# Fitting a minibinder to CusR

How does a small protein grip a surface where oily and charged groups sit side by side? This site on CusR, a copper-resistance response regulator, mixes valine, tyrosine and isoleucine with arginine, lysine and glutamate. Covering nonpolar atoms is generally rewarding, while taking water away from a charge has a cost.

The target sequence is: MKILVVEDEQKLGGFICAGLVQAGHVCDHLTDGAKGLEAAMVNTYDLILLDLMLPSMNGFDFLDNLRRFGQETPVIILSALADTETVIKGLDLGAIDYLRKPFELDELLARVRTAQRRTTGQPASKLTFEDLEMDLLSREVSRDGRKIPLSNREFSLLELLVSNANRVVTKARILEKVWDMNFDPGSNVIEVHLYQLRRKIDKDFDVPLIHTVIGSGYMIKAPSK

The starting binder, 63 residues long, is: MIYSVTLKDSDGNEIKLEADSIDELLKYAEEFNKEYSKSKDPNLRELAKKAVRQKIEVKKEAQ

In silico complex, binder last:
Amino acid sequence: MKILVVEDEQKLGGFICAGLVQAGHVCDHLTDGAKGLEAAMVNTYDLILLDLMLPSMNGFDFLDNLRRFGQETPVIILSALADTETVIKGLDLGAIDYLRKPFELDELLARVRTAQRRTTGQPASKLTFEDLEMDLLSREVSRDGRKIPLSNREFSLLELLVSNANRVVTKARILEKVWDMNFDPGSNVIEVHLYQLRRKIDKDFDVPLIHTVIGSGYMIKAPSK
Amino acid sequence: MIYSVTLKDSDGNEIKLEADSIDELLKYAEEFNKEYSKSKDPNLRELAKKAVRQKIEVKKEAQ
Repeated sequence: MKILVVEDEQKLGGFICAGLVQAGHVCDHLTDGAKGLEAAMVNTYDLILLDLMLPSMNGFDFLDNLRRFGQETPVIILSALADTETVIKGLDLGAIDYLRKPFELDELLARVRTAQRRTTGQPASKLTFEDLEMDLLSREVSRDGRKIPLSNREFSLLELLVSNANRVVTKARILEKVWDMNFDPGSNVIEVHLYQLRRKIDKDFDVPLIHTVIGSGYMIKAPSK
Repeated sequence: MIYSVTLKDSDGNEIKLEADSIDELLKYAEEFNKEYSKSKDPNLRELAKKAVRQKIEVKKEAQ
């Protein structure tokens, strides 16, 4: 997933993002609430981790404004404030979960997986397509029971394709979700990574899964049989 | 209107480059060669060489 972390403490935000990246997500960390809200409006995030105690903008105001601008992005609140009234207010404003500081990284990652399940309709721990299997916890990939080692970028690219199986994923969406680039019209980076990914997952197999749709993007698809 | 070129390595794997104009497509082929001609991957080096050689067929794609 592409995740926005709005947390004013640099060390904690860095720790969170490092853990999310190791778990296979793309992470932006912003320390300012107003800039975080702007980023959430300009970019497409799958999840927001929001501290309530931000300089310049109250975290409740962040969430309220986010919903007022029509953004339905799932939000998990991170806060040292854990009294019942504060938790209820956050959930009433549309947060999907609330995580008290201090927290363990594994606890955060478990709540991120729960949020992911709500958005995909598949178990957050595993993705499958034909004989292809991806374990999102271990980051292991196999095809027909044969393990295939992928780089972090290749894994994220494959995850995006499998999550959108039988649908075209545009180059712009791939750049945004996998490379955290909003615009890069002069690069061959996607084409090369897809080539490398195809060589890994389609090598030694009769049925290619990854297809180029000229002028539109890319798709994981099995032929009709 | 989309223009494309398909590059195939010796193992039959392929990469497709595309652009809205022939000039832009040739630019992307040149950038591909510049970036991957010294790649550690011998198949990418092969494709990088093909990207700027004669015999590249540019296809006009309907979109």

All structures and binding changes here are computed predictions, not experimental observations. Each variant is made from, and compared with, the best design so far, called the current lead. Residues numbered above 170 are the target's, and the others named are the binder's.

## p.Leu44Arg

Leu44, in the binder's second helix, rests against target Val192 and Tyr195. What happens with arginine there?

Predicted affinity falls sharply, and no reliable binding arrangement emerges. Burying a charge against these side chains is probably costly.

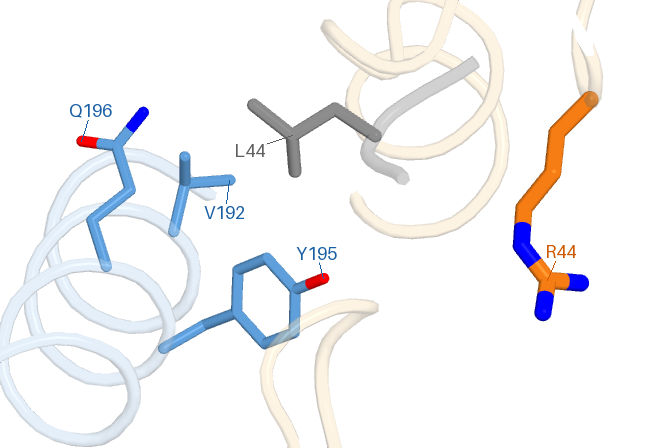
p.Leu44Arg overlaid on the earlier pose near Val192 and Tyr195, with the old side chain gray, the new orange and target residues blue. Dashes in these pictures mark polar contacts in a single prediction; the text follows the consensus of the predictions, so the two can differ.

## p.Leu44Met

How does nonpolar methionine fare in place of Leu44, against the same pair?

It too is predicted to be very harmful, leaving the binder's placement uncertain. Leucine's branched shape may matter as much as its oiliness.

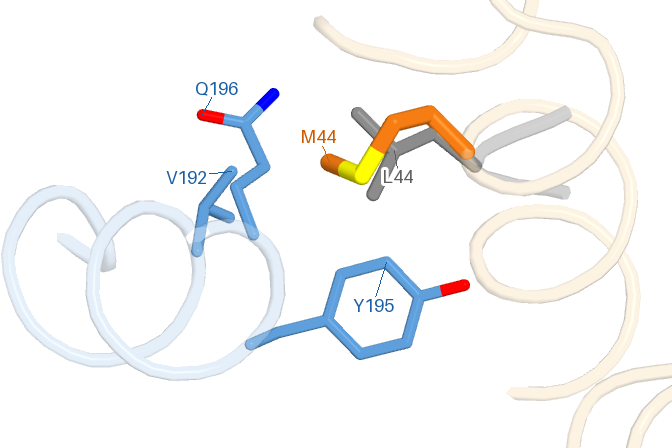
p.Leu44Met overlaid on the earlier pose near target Val192 and Tyr195.

## p.Asp9Ser, p.Glu18Ile and p.Asn43Asp

First-strand Asp9 hydrogen-bonds to Tyr195, second-strand Glu18 pairs with Lys171 and touches Ile214 and Gly215, and second-helix Asn43 meets Arg199. What if they become serine, isoleucine and aspartate?

Predicted affinity falls, with no dependable pose. Lost polar partnerships could be responsible, but no single edit can be blamed.

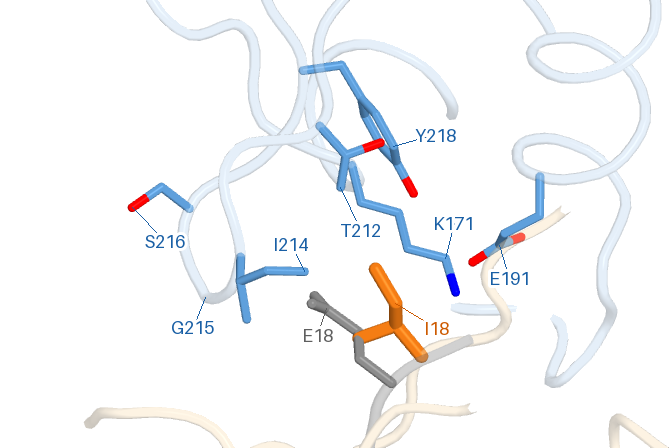
p.Glu18Ile near target Lys171, Ile214 and Gly215.

## p.Leu47Phe

Second-helix Leu47 leans on target Tyr195. What does phenylalanine do here?

The edit is predicted to be strongly deleterious, and the complex becomes ill-defined. A larger, rigid ring may not fit beside the tyrosine.

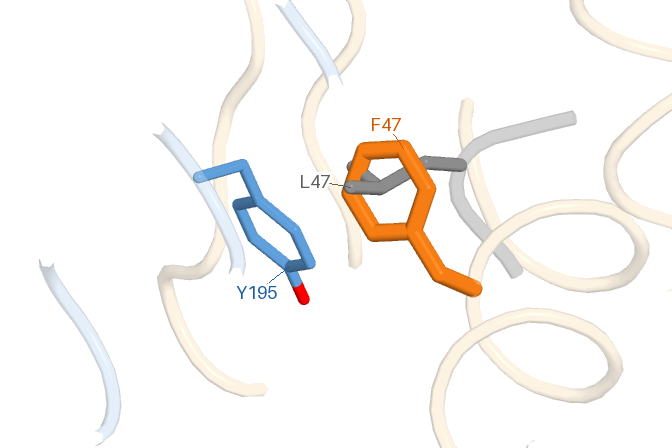
p.Leu47Phe overlaid on the earlier pose beside target Tyr195.

## p.Glu18Arg, p.Glu31Ile and p.Asp41Glu

Glu18 and loop residue Asp41 form salt bridges with Lys171 and Arg199 respectively, while first-helix Glu31 grazes Gly186 and Asn188. What follows from reversing the charge at 18, removing it at 31 and lengthening the acid at 41?

The combination is predicted to be harmful, so the starting design remains the current lead. No trustworthy pose shows why, though Arg18 might repel Lys171.

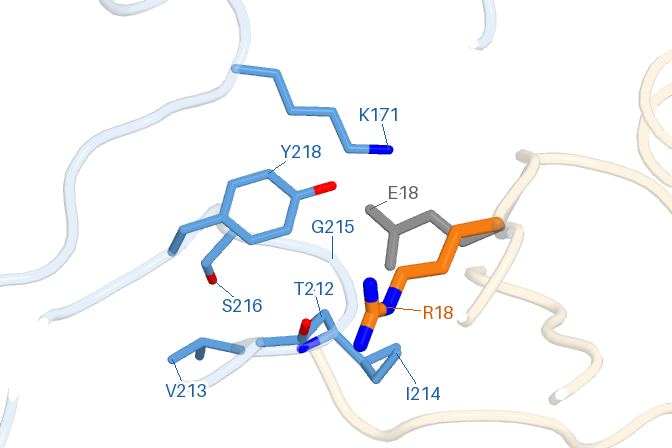
p.Glu18Arg overlaid on the earlier pose near target Lys171 and Ile214.

## p.Asn13Ile

Asn13, on the second strand, lies against target Tyr195 and Arg199. How does isoleucine compare?

Predicted affinity rises greatly, and this variant becomes the current lead. Ile13 keeps both neighbours and reaches Arg198 and Lys203, probably because its hydrocarbon suits the ring and the carbon stems of the basic residues. Asp9 and Asp11 replace Asp41 as salt-bridge partners of Arg199, and Glu14 gains a backbone hydrogen bond to Arg198.

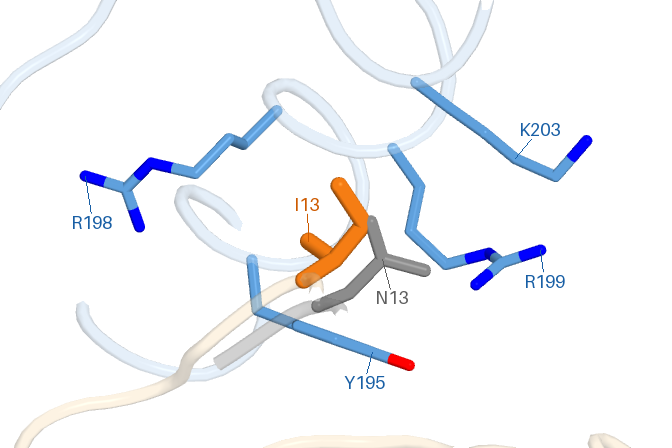
p.Asn13Ile among target Tyr195, Arg198, Arg199 and Lys203.

## p.Ile13Phe, p.Asn43Leu and p.Leu44Ala

Ile13 occupies that patch, Asn43 now just brushes Tyr195 and Arg199, and Leu44 covers Val192 and Tyr195. What of phenylalanine, leucine and alanine in their places?

A steep fall in predicted affinity follows, without a settled pose. Crowding at 13 or a gap at 44 could contribute.

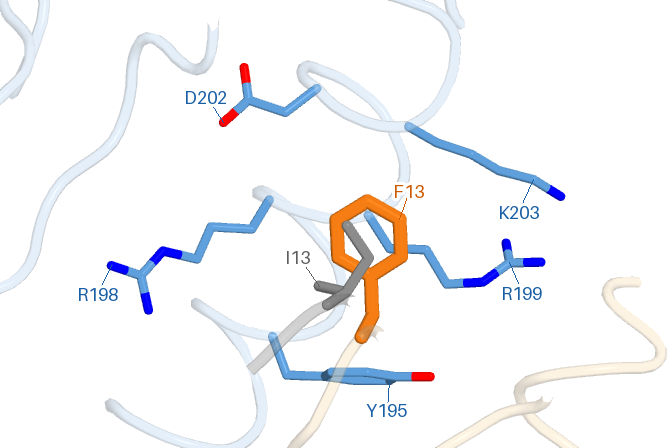
p.Ile13Phe near target Tyr195, Arg198, Arg199 and Lys203.

## p.Ile15Leu and p.Glu24Ile

Second-strand Ile15 touches Glu191, Val192 and Tyr195, while first-helix Glu24 has no lasting target contact. What do leucine at 15 and isoleucine at 24 bring?

The pair is predicted to be beneficial and is carried forward. Leu15 has the same neighbours and Ile24 still has no steady partner, so the contacts leave the gain unexplained.

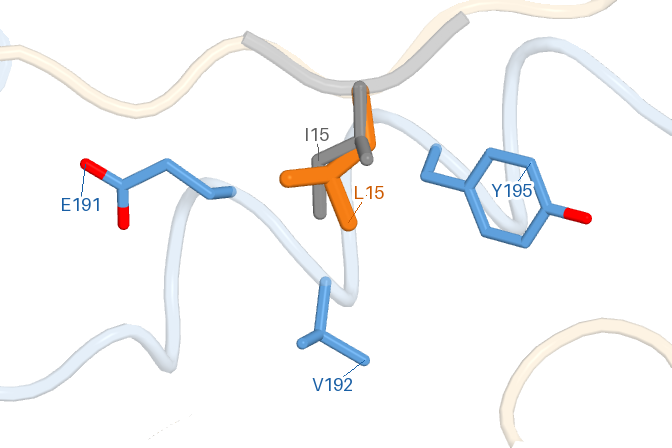
p.Ile15Leu against target Glu191, Val192 and Tyr195.

## p.Lys8Glu, p.Tyr28Lys and p.Ala29Leu

First-helix Tyr28 touches Gly186 and makes a backbone hydrogen bond to Asn188. Neither adjacent Ala29 nor first-strand Lys8 steadily meets the target. What happens with glutamate at 8, lysine at 28 and leucine at 29?

Predicted affinity rises, and all three join the current lead. Lys28 keeps the backbone bond but approaches the like-charged Lys171, and binder Lys59 loses its hold on Ile214. These contacts do not account for the gain, which might arise within the binder's fold.

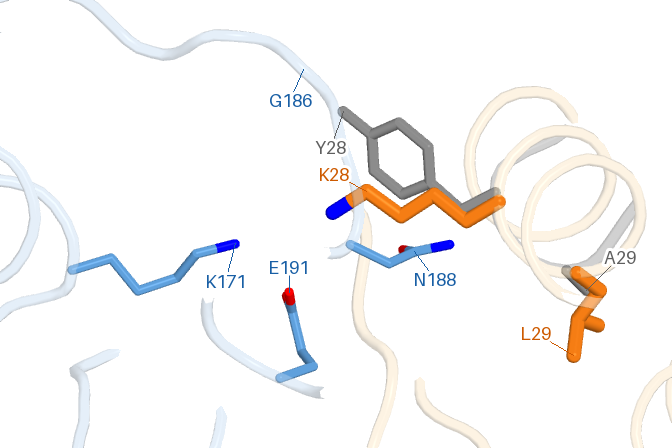
p.Tyr28Lys and p.Ala29Leu with target Lys171, Gly186, Asn188 and Glu191.

## p.Ser4Ala

First-strand Ser4 sits against target Ile214. Does removing its hydroxyl matter?

The edit is predicted to be neutral and is not kept. Ala4 makes the same contact, suggesting that the hydroxyl adds little.

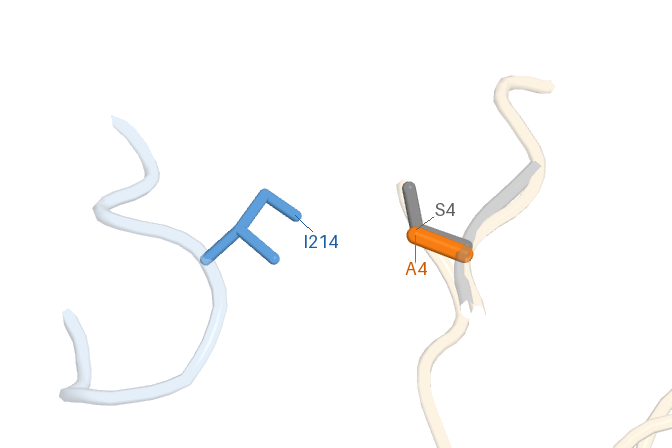
p.Ser4Ala beside target Ile214.

## p.Ile2Thr, p.Phe32Tyr and p.Asn43Asp

Loop residue Ile2 touches Ile214 and Gly215, first-helix Phe32 meets Asn188 and Val192, and Asn43 contacts Tyr195 and Arg199. How do the more polar threonine, tyrosine and aspartate fare?

Together they are predicted to be harmless but no improvement, so the current lead stands. Asp43 gains a salt bridge to Arg199 and Asp41 a hydrogen bond to Gln196, while Thr2 loses Gly215 and Tyr32 loses Asn188. Gains and losses may cancel.

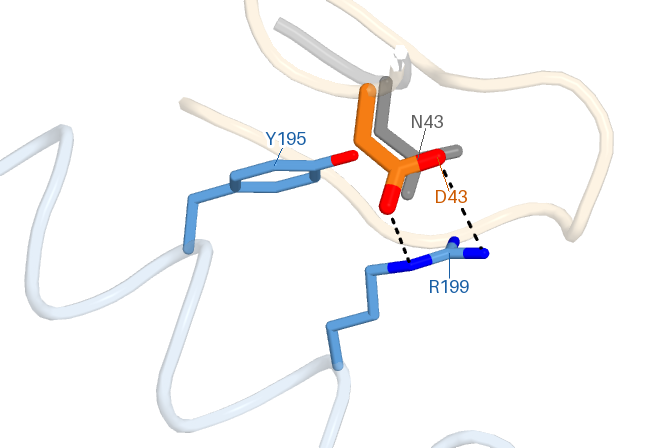
p.Asn43Asp beside target Tyr195 and Arg199.

## p.Asp11Trp and p.Phe32Asn

Asp11, in a loop, pairs with Arg199 and touches Lys203, while Phe32 covers Asn188 and Val192. What if 11 becomes tryptophan and 32 asparagine?

Predicted affinity drops steeply, and the binder cannot be placed with confidence. Losing a salt bridge, nonpolar cover or both is a plausible cause.

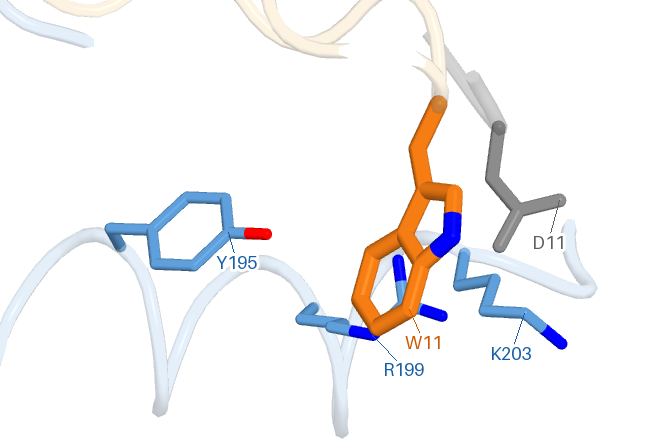
p.Asp11Trp overlaid on the earlier pose near target Arg199 and Lys203.

## p.Lys16Pro

Second-strand Lys16 lies along target Thr212 and Ile214. What does proline do in this strand?

It is predicted to be helpful and enters the current lead. Pro16 touches only Thr212. Elsewhere, Lys28 settles against Asn188 and gains a salt bridge to Glu191, while Ile2 leaves Ile214 and Leu17 leaves Asn188. Proline often disrupts strands, but here its restricted backbone may favor a useful alignment.

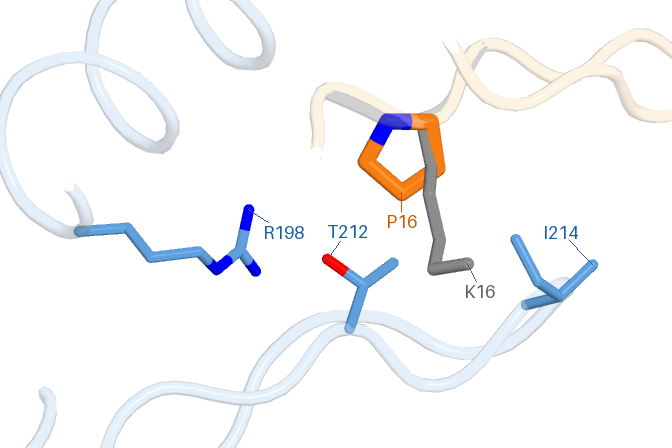
p.Lys16Pro near target Arg198, Thr212 and Ile214.

## p.Ile13Lys, p.Leu15Ile and p.Pro16Thr

Along that strand, Ile13 meets Tyr195 and its basic neighbours, Leu15 touches Glu191, Val192 and Tyr195, and Pro16 meets Thr212. What comes of lysine, isoleucine and threonine there?

The set is predicted to be severely deleterious, with no convincing pose. Lys13 may be repelled by Arg198, Arg199 and Lys203, although the other edits could share the blame.

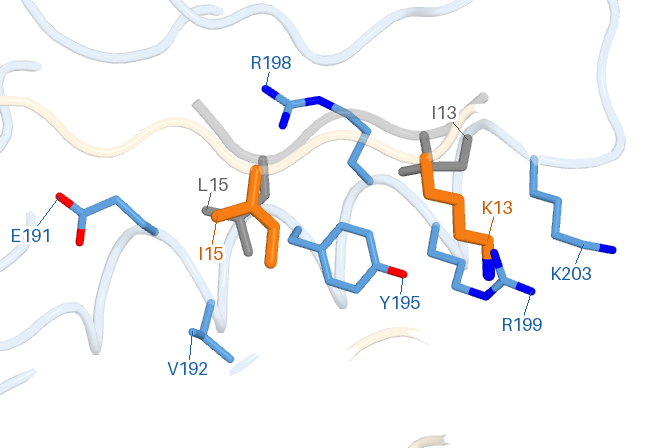
p.Ile13Lys and p.Leu15Ile overlaid on the earlier pose near target Val192, Tyr195 and Arg199.

## p.Asp9Asn

Asp9 rests on and hydrogen-bonds to Tyr195, and pairs with Arg199. How does its uncharged counterpart, asparagine, compare?

Predicted affinity falls a long way, and the binding geometry becomes doubtful. Since the size hardly changes, the negative charge probably matters.

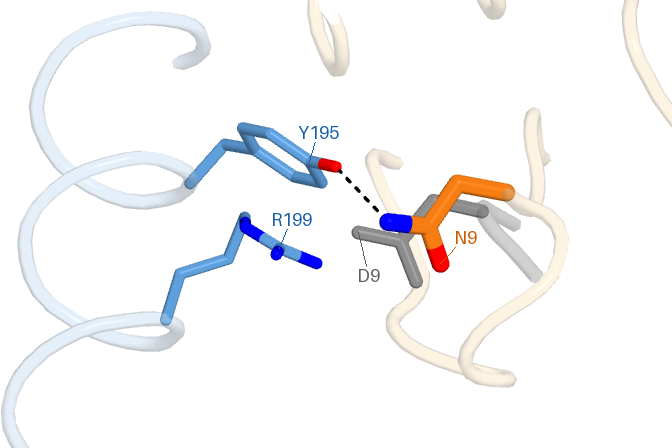
p.Asp9Asn beside target Tyr195 and Arg199.

## p.Phe32Leu and p.Leu47Ala

Phe32 contacts Asn188 and Val192, and Leu47 contacts Tyr195. What happens with the smaller leucine and alanine?

This variant is predicted to be very harmful. Leu32 only skims its neighbours, Ala47 has no steady contact, and Leu15 loses Val192. Glu31 now touches Ser187 and Asn43 makes a backbone hydrogen bond to Tyr195, but these apparently cannot offset the thinner packing.

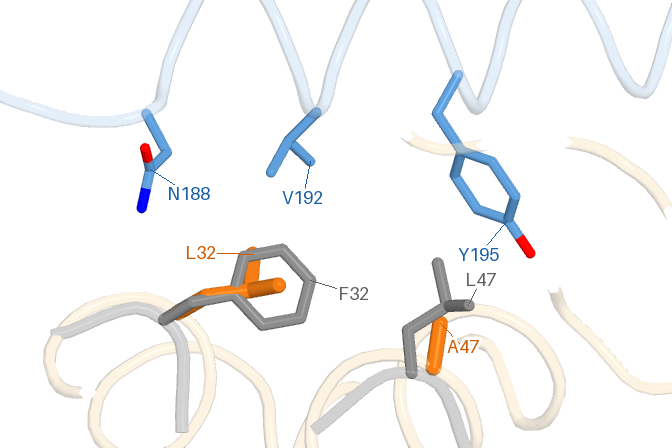
p.Phe32Leu and p.Leu47Ala with target Asn188, Val192 and Tyr195.

## What CusR asks of a binder

The best design carries p.Lys8Glu, p.Asn13Ile, p.Ile15Leu, p.Lys16Pro, p.Glu24Ile, p.Tyr28Lys and p.Ala29Leu. Its interface is confidently modelled, and its predicted affinity is far above that of the start.

Its sequence is: MIYSVTLEDSDGIELPLEADSIDILLKKLEEFNKEYSKSKDPNLRELAKKAVRQKIEVKKEAQ

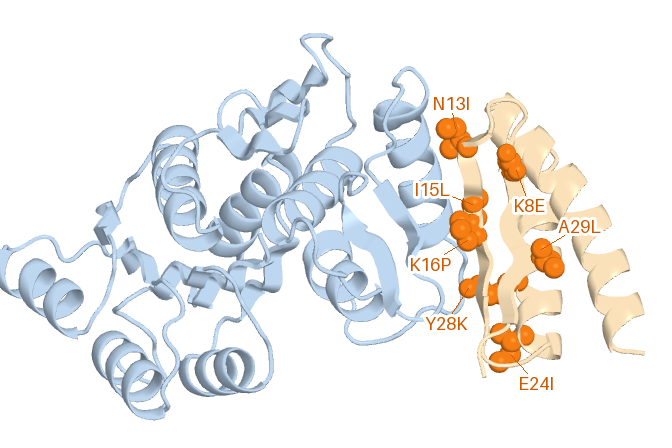
The final complex, with the target pale blue, the binder pale orange and side chains that differ from the start as orange spheres.

The predictions favor closely fitted nonpolar cover over target Val192 and Tyr195, supplied by binder Leu15, Phe32, Tyr36, Leu44 and Leu47. Where Tyr195 meets the basic residues, they favor isoleucine at 13, with acids nearby to pair with Arg199. The evidence is direct for Asp9 and less certain for Asp11. Proline suits position 16, while Lys28 near Glu191 and Glu18 near Gly215 are supported only by combined edits.

The predictions argue against arginine or methionine at 44, phenylalanine at 47 and neutralizing Asp9. They also disfavor shrinking 32 and 47 together and, more tentatively, placing a positive charge at 13 or 18.